Mutating a minibinder against protein-glutamate methylesterase

The target was protein-glutamate methylesterase, with this sequence: MKPELIIIGGSAGAFSTILSILNHLDKDINIPIVIVLHRLKNTTSSFEAILQKNTHYSVKEIEDKEKIQKSFIYTAPSDYHLLLEEDFCFSLDVSEMVNFSRPSIDVTFESFSTILKEKCCGILLSGSNHDGANGLKIMAENNGKTIIQDCNEAEFDIMPKAAKTICNKHQELNTTNIINTLNNEYR

The starting minibinder had this sequence: VSPEVAELLSAFADEAIEYRRLKGLSDEELEALAERNAEIRGRAFGAVGEDPDAVIEVYRALVREKARQ

Predicted starting complex, target first:
Amino acid sequence: MKPELIIIGGSAGAFSTILSILNHLDKDINIPIVIVLHRLKNTTSSFEAILQKNTHYSVKEIEDKEKIQKSFIYTAPSDYHLLLEEDFCFSLDVSEMVNFSRPSIDVTFESFSTILKEKCCGILLSGSNHDGANGLKIMAENNGKTIIQDCNEAEFDIMPKAAKTICNKHQELNTTNIINTLNNEYR
Amino acid sequence: VSPEVAELLSAFADEAIEYRRLKGLSDEELEALAERNAEIRGRAFGAVGEDPDAVIEVYRALVREKARQ
């Protein structure tokens, strides 16, 4: 059976918004969540530790060929592109960088929306480059639900603005309304 | 602030410095960006148990320190 999934993409400035979203999800929500965040040089795995502390979800870094499970927040590991296979397992790929990034948000949004279609929800947050804009457009074309962070709210608006510029189908929502939308849709 | 949060704040300060480089921000523009981002970080980490004022203070100090390098 095709699972429902939320994918959250971001880079510079996205972390605080991710924390706010995850901390305010209703405890009845168990839809799996995938986070594709451009990792900073020389950071530790502090992000996962902080997330695990304050959520009812189990937080883990994705392993190759791992099957999607409810009640998990999955983080895309550094230096791999994150793909979804037709059997709904994650796949880690070492192909060339896309948009100067690996993982690339574009790669994941396109891969997941090709498989999941209307069952995926893509959320593109703050970032300082255009990665994710093309992938989110493809997700909308595949009938996925697509959200960008309000460009006036985003700490670094380049990323959501790039998506808005090339596609008019996305919902532009501030953090509070992202939270409300997720709680209403996936409860 | 905890060691995990301090590492993240240092990484976020690096993001601000890179953004300054990309956009050609003046010292005044960088300071304004850091002030706004510090407030956002104070609220976010405050919600997960950190002292918001400590988060703000540490982040702004890190941005200033890295800007001088």

All the structures and binding effects described here were computed, and none was measured.

The first trial was Glu4Val, in the binder's first helix, where the glutamate rested against target Ser46. The mutation was predicted to be neutral and was not kept. Valine held that contact and also reached target Ile50, apparently adding too little nonpolar surface to matter.

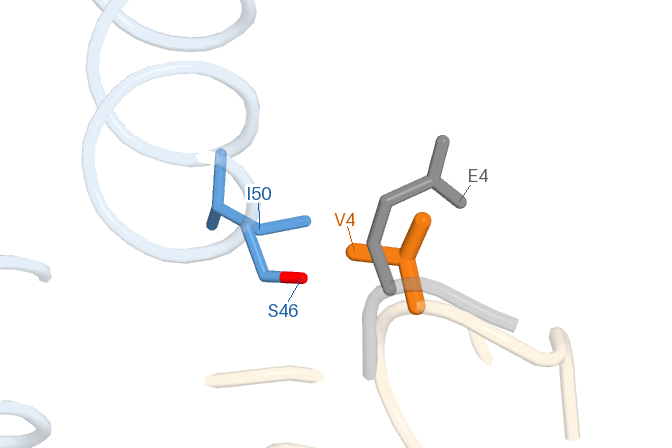
Glu4Val beside target Ser46 and Ile50, with the old side chain gray, the new one orange and target residues blue. Throughout, dashed lines are the polar contacts of just the one model drawn; the discussion ignores those that don't recur across predictions.

The second trial, Glu4Asp, shortened the same glutamate next to target Ser46. Predicted binding was essentially unchanged, so Glu4 stayed. Aspartate hydrogen-bonded to Ser46 and touched target Ile50, but such a bond may simply replace one with water.

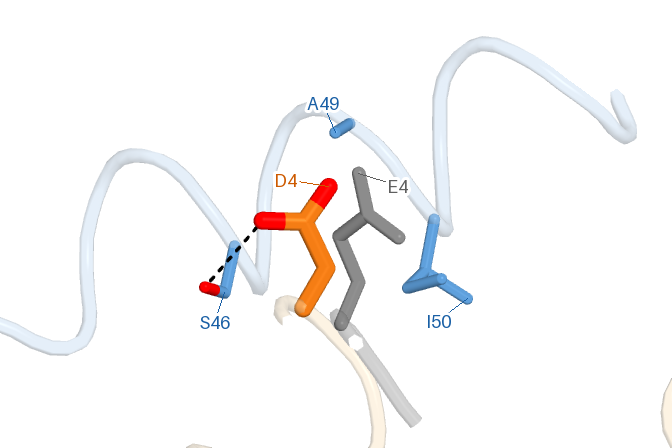
Glu4Asp with target Ser46, Ala49 and Ile50.

One turn along the helix, Glu7Ala removed a side chain that hydrogen-bonded to target Thr44 and Ser46. It performed about as well as the starting design in silico and was set aside. Alanine only grazed target Thr43, which binder Leu8 now contacted. The lost bonds seemed to have been worth little.

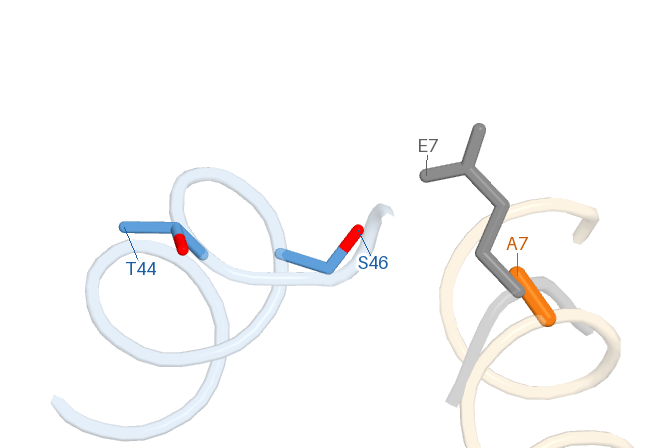
Glu7Ala with target Thr44 and Ser46.

Farther along the first helix, Tyr19Ile replaced a ring lying against target loop residues Ser128 and Phe156. This was predicted to be neutral, and the tyrosine stayed. Isoleucine retained only Phe156. Binder Ala11 and Glu15 lost target Leu40 while binder Leu8 gained Thr43, a rearrangement with little apparent net cost.

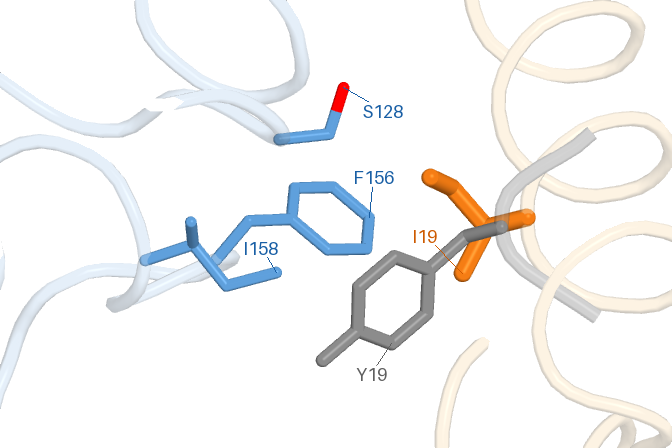
Tyr19Ile with target Ser128, Phe156 and Ile158.

Tyr19Asp then put a short acid in place of that ring beside target Ser128 and Phe156. Predicted binding was again about the same, and the mutation was dropped. Aspartate still touched Phe156. Target Glu155 gained a hydrogen bond from binder Asn37 but lost binder Ile40, and binder Phe45 left target Phe15. In this design, the ring appeared dispensable.

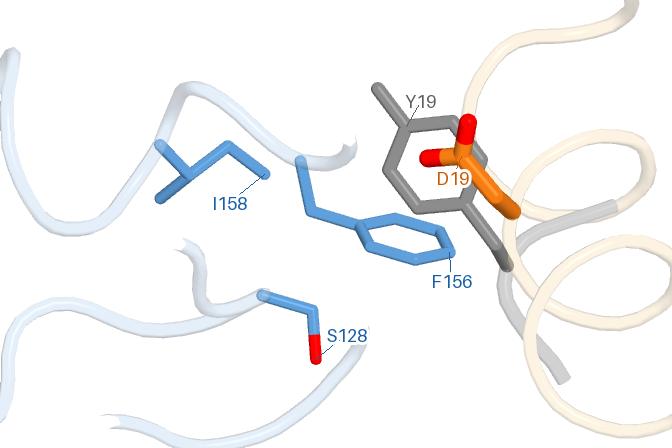
Tyr19Asp with target Ser128, Phe156 and Ile158.

In the binder's second helix, Arg36Lys changed a residue that only brushed target Ala154 and Glu155. The swap was predicted to be neutral, leaving the starting design in place. Lysine made similarly faint contact with target Asn152 and Ala154, suggesting a position on the fringe of the interface.

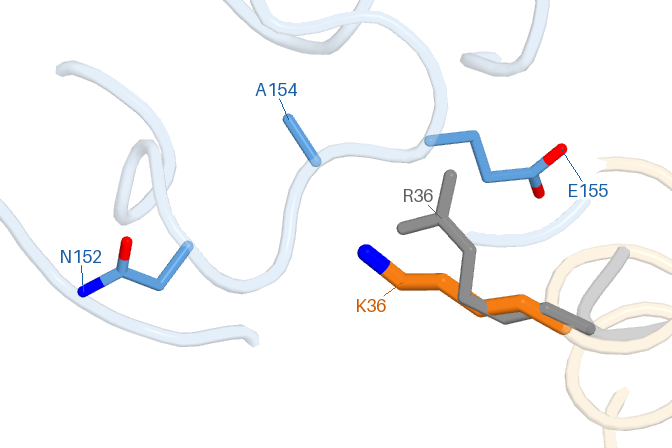
Arg36Lys with target Asn152, Ala154 and Glu155.

Also in the second helix, Ala47Leu enlarged a residue that scarcely reached target Asn23. It was predicted to strengthen binding greatly, and this became the best design so far. Leucine settled against Asn23 and His24 on a target helix. The longer side chain probably covered surface that a methyl group had left open, since even polar residues offer faces to pack against.

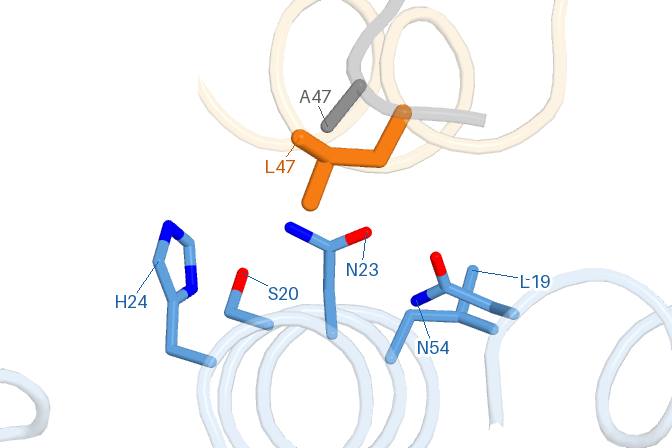
Ala47Leu with target Leu19, Ser20, Asn23, His24 and Asn54.

With Leu47 carried forward, Glu15His altered a first-helix glutamate that touched target Ala12 and hydrogen-bonded to the backbone of Gly13. Predicted binding was sharply reduced, and the mutation was discarded. Histidine contacted target Ser11, Leu40 and Phe156 and hydrogen-bonded to Ser128, but the Gly13 bond was gone. Elsewhere, binder Lys23 paired with target Asp157 while approaching the like-charged Lys161. The new contacts apparently could not replace a carboxylate well suited to accepting a backbone hydrogen bond.

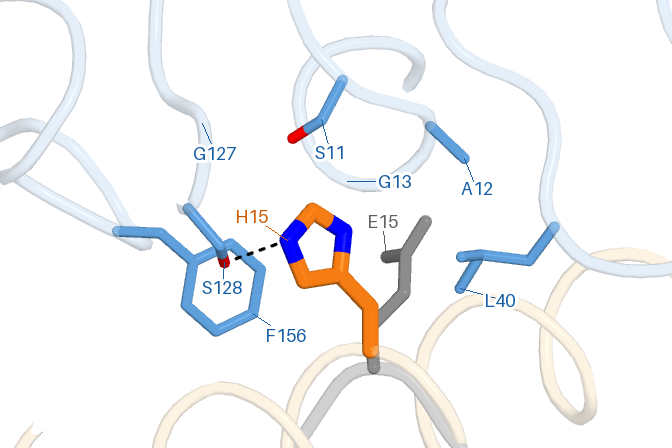
Glu15His with target Ser11, Ala12, Gly13, Leu40, Ser128 and Phe156.

Glu7Thr came next, at a glutamate that in this design hydrogen-bonded to target Ser46. It was predicted to be neutral and was not adopted. Threonine leaned on target Thr43 instead. As with alanine, the bond to Ser46 seemed expendable.

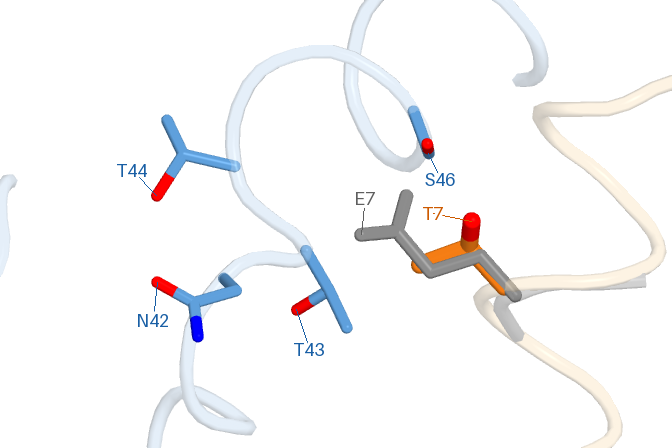
Glu7Thr with target Asn42, Thr43, Thr44 and Ser46.

Glu15Arg reversed the charge of the residue touching target Ala12 and bonded to the Gly13 backbone. In silico, it underperformed the best design so far by a wide margin, so Glu15 stayed. The arginine could not be placed reliably, leaving no contacts to interpret. Together with histidine, though, it suggested that this site preferred the acid.

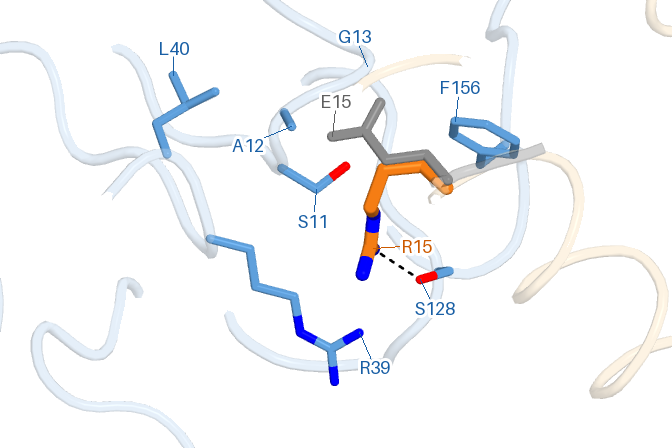
Glu15Arg with target Ser11, Ala12, Gly13, Arg39 and Ser128.

Arg36Lys was then tried with Leu47 present, where the arginine skimmed the target loop from Asn152 to Glu155. Predicted binding was effectively unchanged, and the arginine remained. Lysine found no consistent partner, again suggesting that this position contributed little.

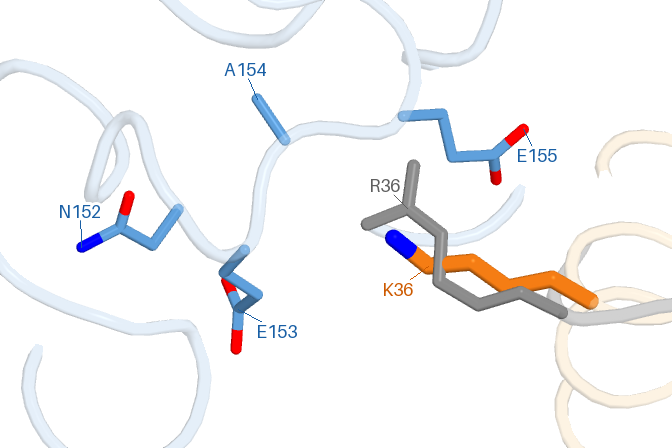
Arg36Lys with target Asn152, Glu153, Ala154 and Glu155.

One turn along the second helix, Ile40Arg replaced a nonpolar side chain lying against target Glu155. The mutation was predicted to stabilize the complex substantially, and it joined Leu47 in the best design so far. Arginine formed salt bridges with target Glu153 and Glu155 and hydrogen bonds with Thr17 and Thr175. A long, positive hydrogen-bond donor plausibly suited this acidic patch far better than a hydrocarbon. In the first helix, binder Phe12 gained target Ala12 and Gly13, while binder Glu15 exchanged its Ala12 contact for a hydrogen bond to target Ser11.

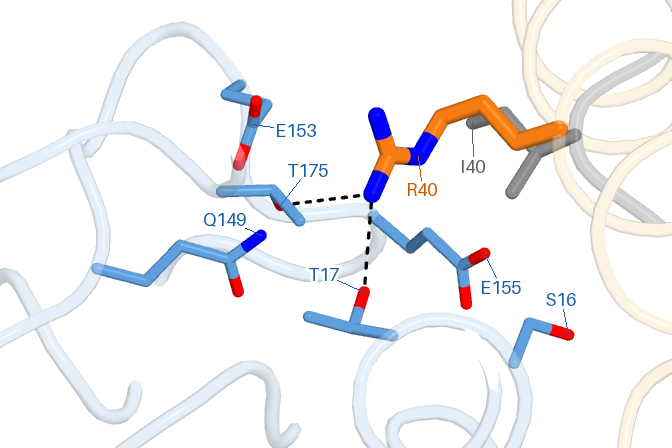
Ile40Arg with target Thr17, Glu153, Glu155 and Thr175.

On that double mutant, Tyr19Asn removed a ring that now lay against target Phe156 and Ile158 and hydrogen-bonded to Asp157. It was predicted to be strongly deleterious and was rejected. Asparagine kept only Phe156, and the newly gained contacts of binder Phe12 and Glu15 disappeared. Isoleucine and aspartate had been tolerated here, but in the starting design, where tyrosine lacked the Asp157 bond. The ring may have mattered more once its contacts changed, although no single substitution was tested in both settings.

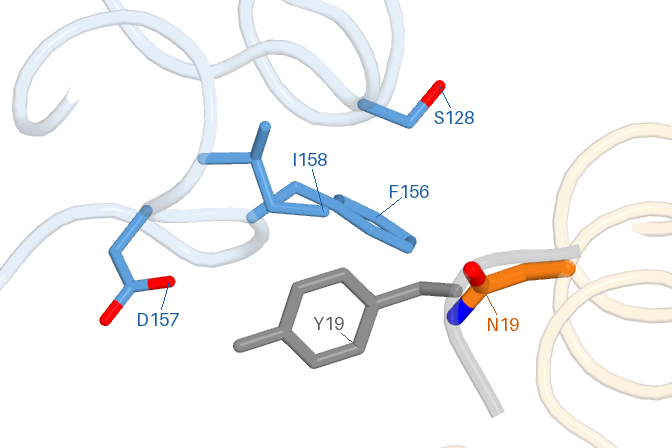
Tyr19Asn with target Ser128, Phe156, Asp157 and Ile158.

Ala16Ile added bulk to the first helix where alanine met target Phe156. Predicted binding was much reduced, so alanine stayed. Isoleucine still touched Phe156, but binder Phe12 lost target Ala12 and Gly13, and binder Glu15 lost target Ser11. The local contact did not explain the result, though a branched side chain may have crowded a close fit.

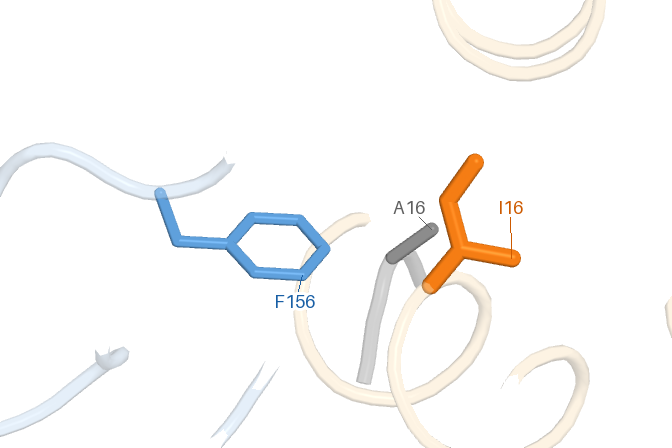
Ala16Ile with target Phe156.

In the second helix, Ala44Met lengthened a residue nestled against target Ser16 and Leu19. It was predicted to weaken binding markedly and was not kept. Methionine held both contacts and added target Phe15, while the same contacts of binder Phe12 and Glu15 were lost. Alanine probably allowed a close approach between helices that methionine hindered.

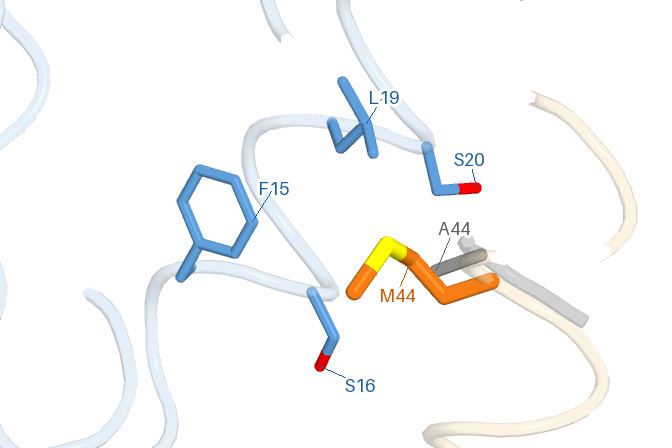
Ala44Met with target Phe15, Ser16, Leu19 and Ser20.

Back in the first helix, Leu8Lys introduced a charge where leucine sat among target Phe15, Phe47 and Ile50. The variant greatly underperformed in silico, and leucine was retained. Lysine lost Phe15, touched target Leu40, Phe47 and Ile50, and hydrogen-bonded to Ser45. That bonding likely failed to repay the cost of placing a charge in a hydrophobic patch. Binder Phe12 and Glu15 lost the same contacts again, so that loss was not specific to any one mutation.

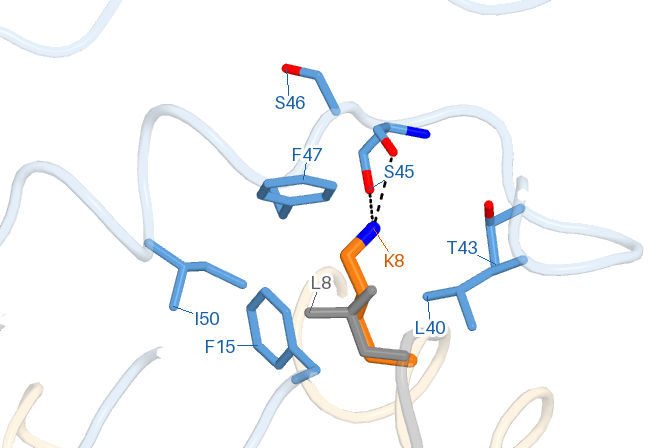
Leu8Lys with target Phe15, Leu40, Ser45, Phe47 and Ile50.

The best design overall was Ala47Leu/Ile40Arg, which far outperformed the starting design in silico and had a confidently predicted interface. Its sequence was: VSPEVAELLSAFADEAIEYRRLKGLSDEELEALAERNAERRGRAFGLVGEDPDAVIEVYRALVREKARQ

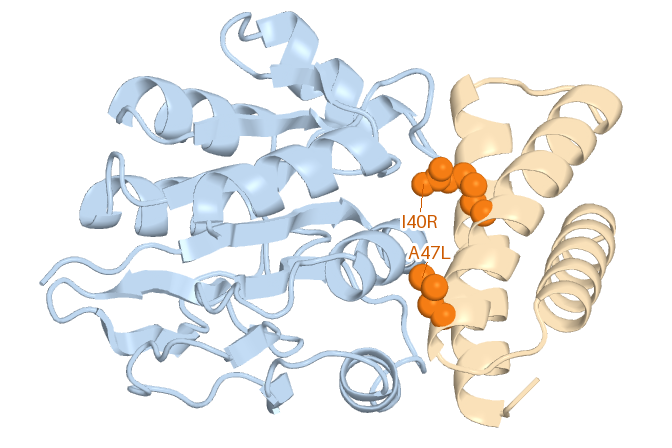
The final complex, with the target pale blue, the binder pale orange and the Ala47Leu/Ile40Arg side chains as orange spheres.

So what did this target want from a binder? On the second helix, the predictions favored arginine at position 40, facing target Glu153 and Glu155, and a larger nonpolar residue, leucine, at 47 against target Asn23 and His24. On the first helix, they favored leucine at 8 in the hydrophobic patch, glutamate at 15 bonded to the target's Gly13 backbone and, in the improved design, tyrosine at 19 along the Phe156 to Ile158 loop. Binder Phe12 and Phe45 also lay against target Phe15, though neither was mutated.

The predictions favored keeping alanine at binder positions 16 and 44, and avoiding bulk there, a charge at 8, or histidine or arginine at 15. The substitutions tried at 4, 7 and 36 made little difference. Extra size improved predicted binding where a side chain had fallen short of the target or lacked a complementary charge, and reduced it where an alanine already fitted.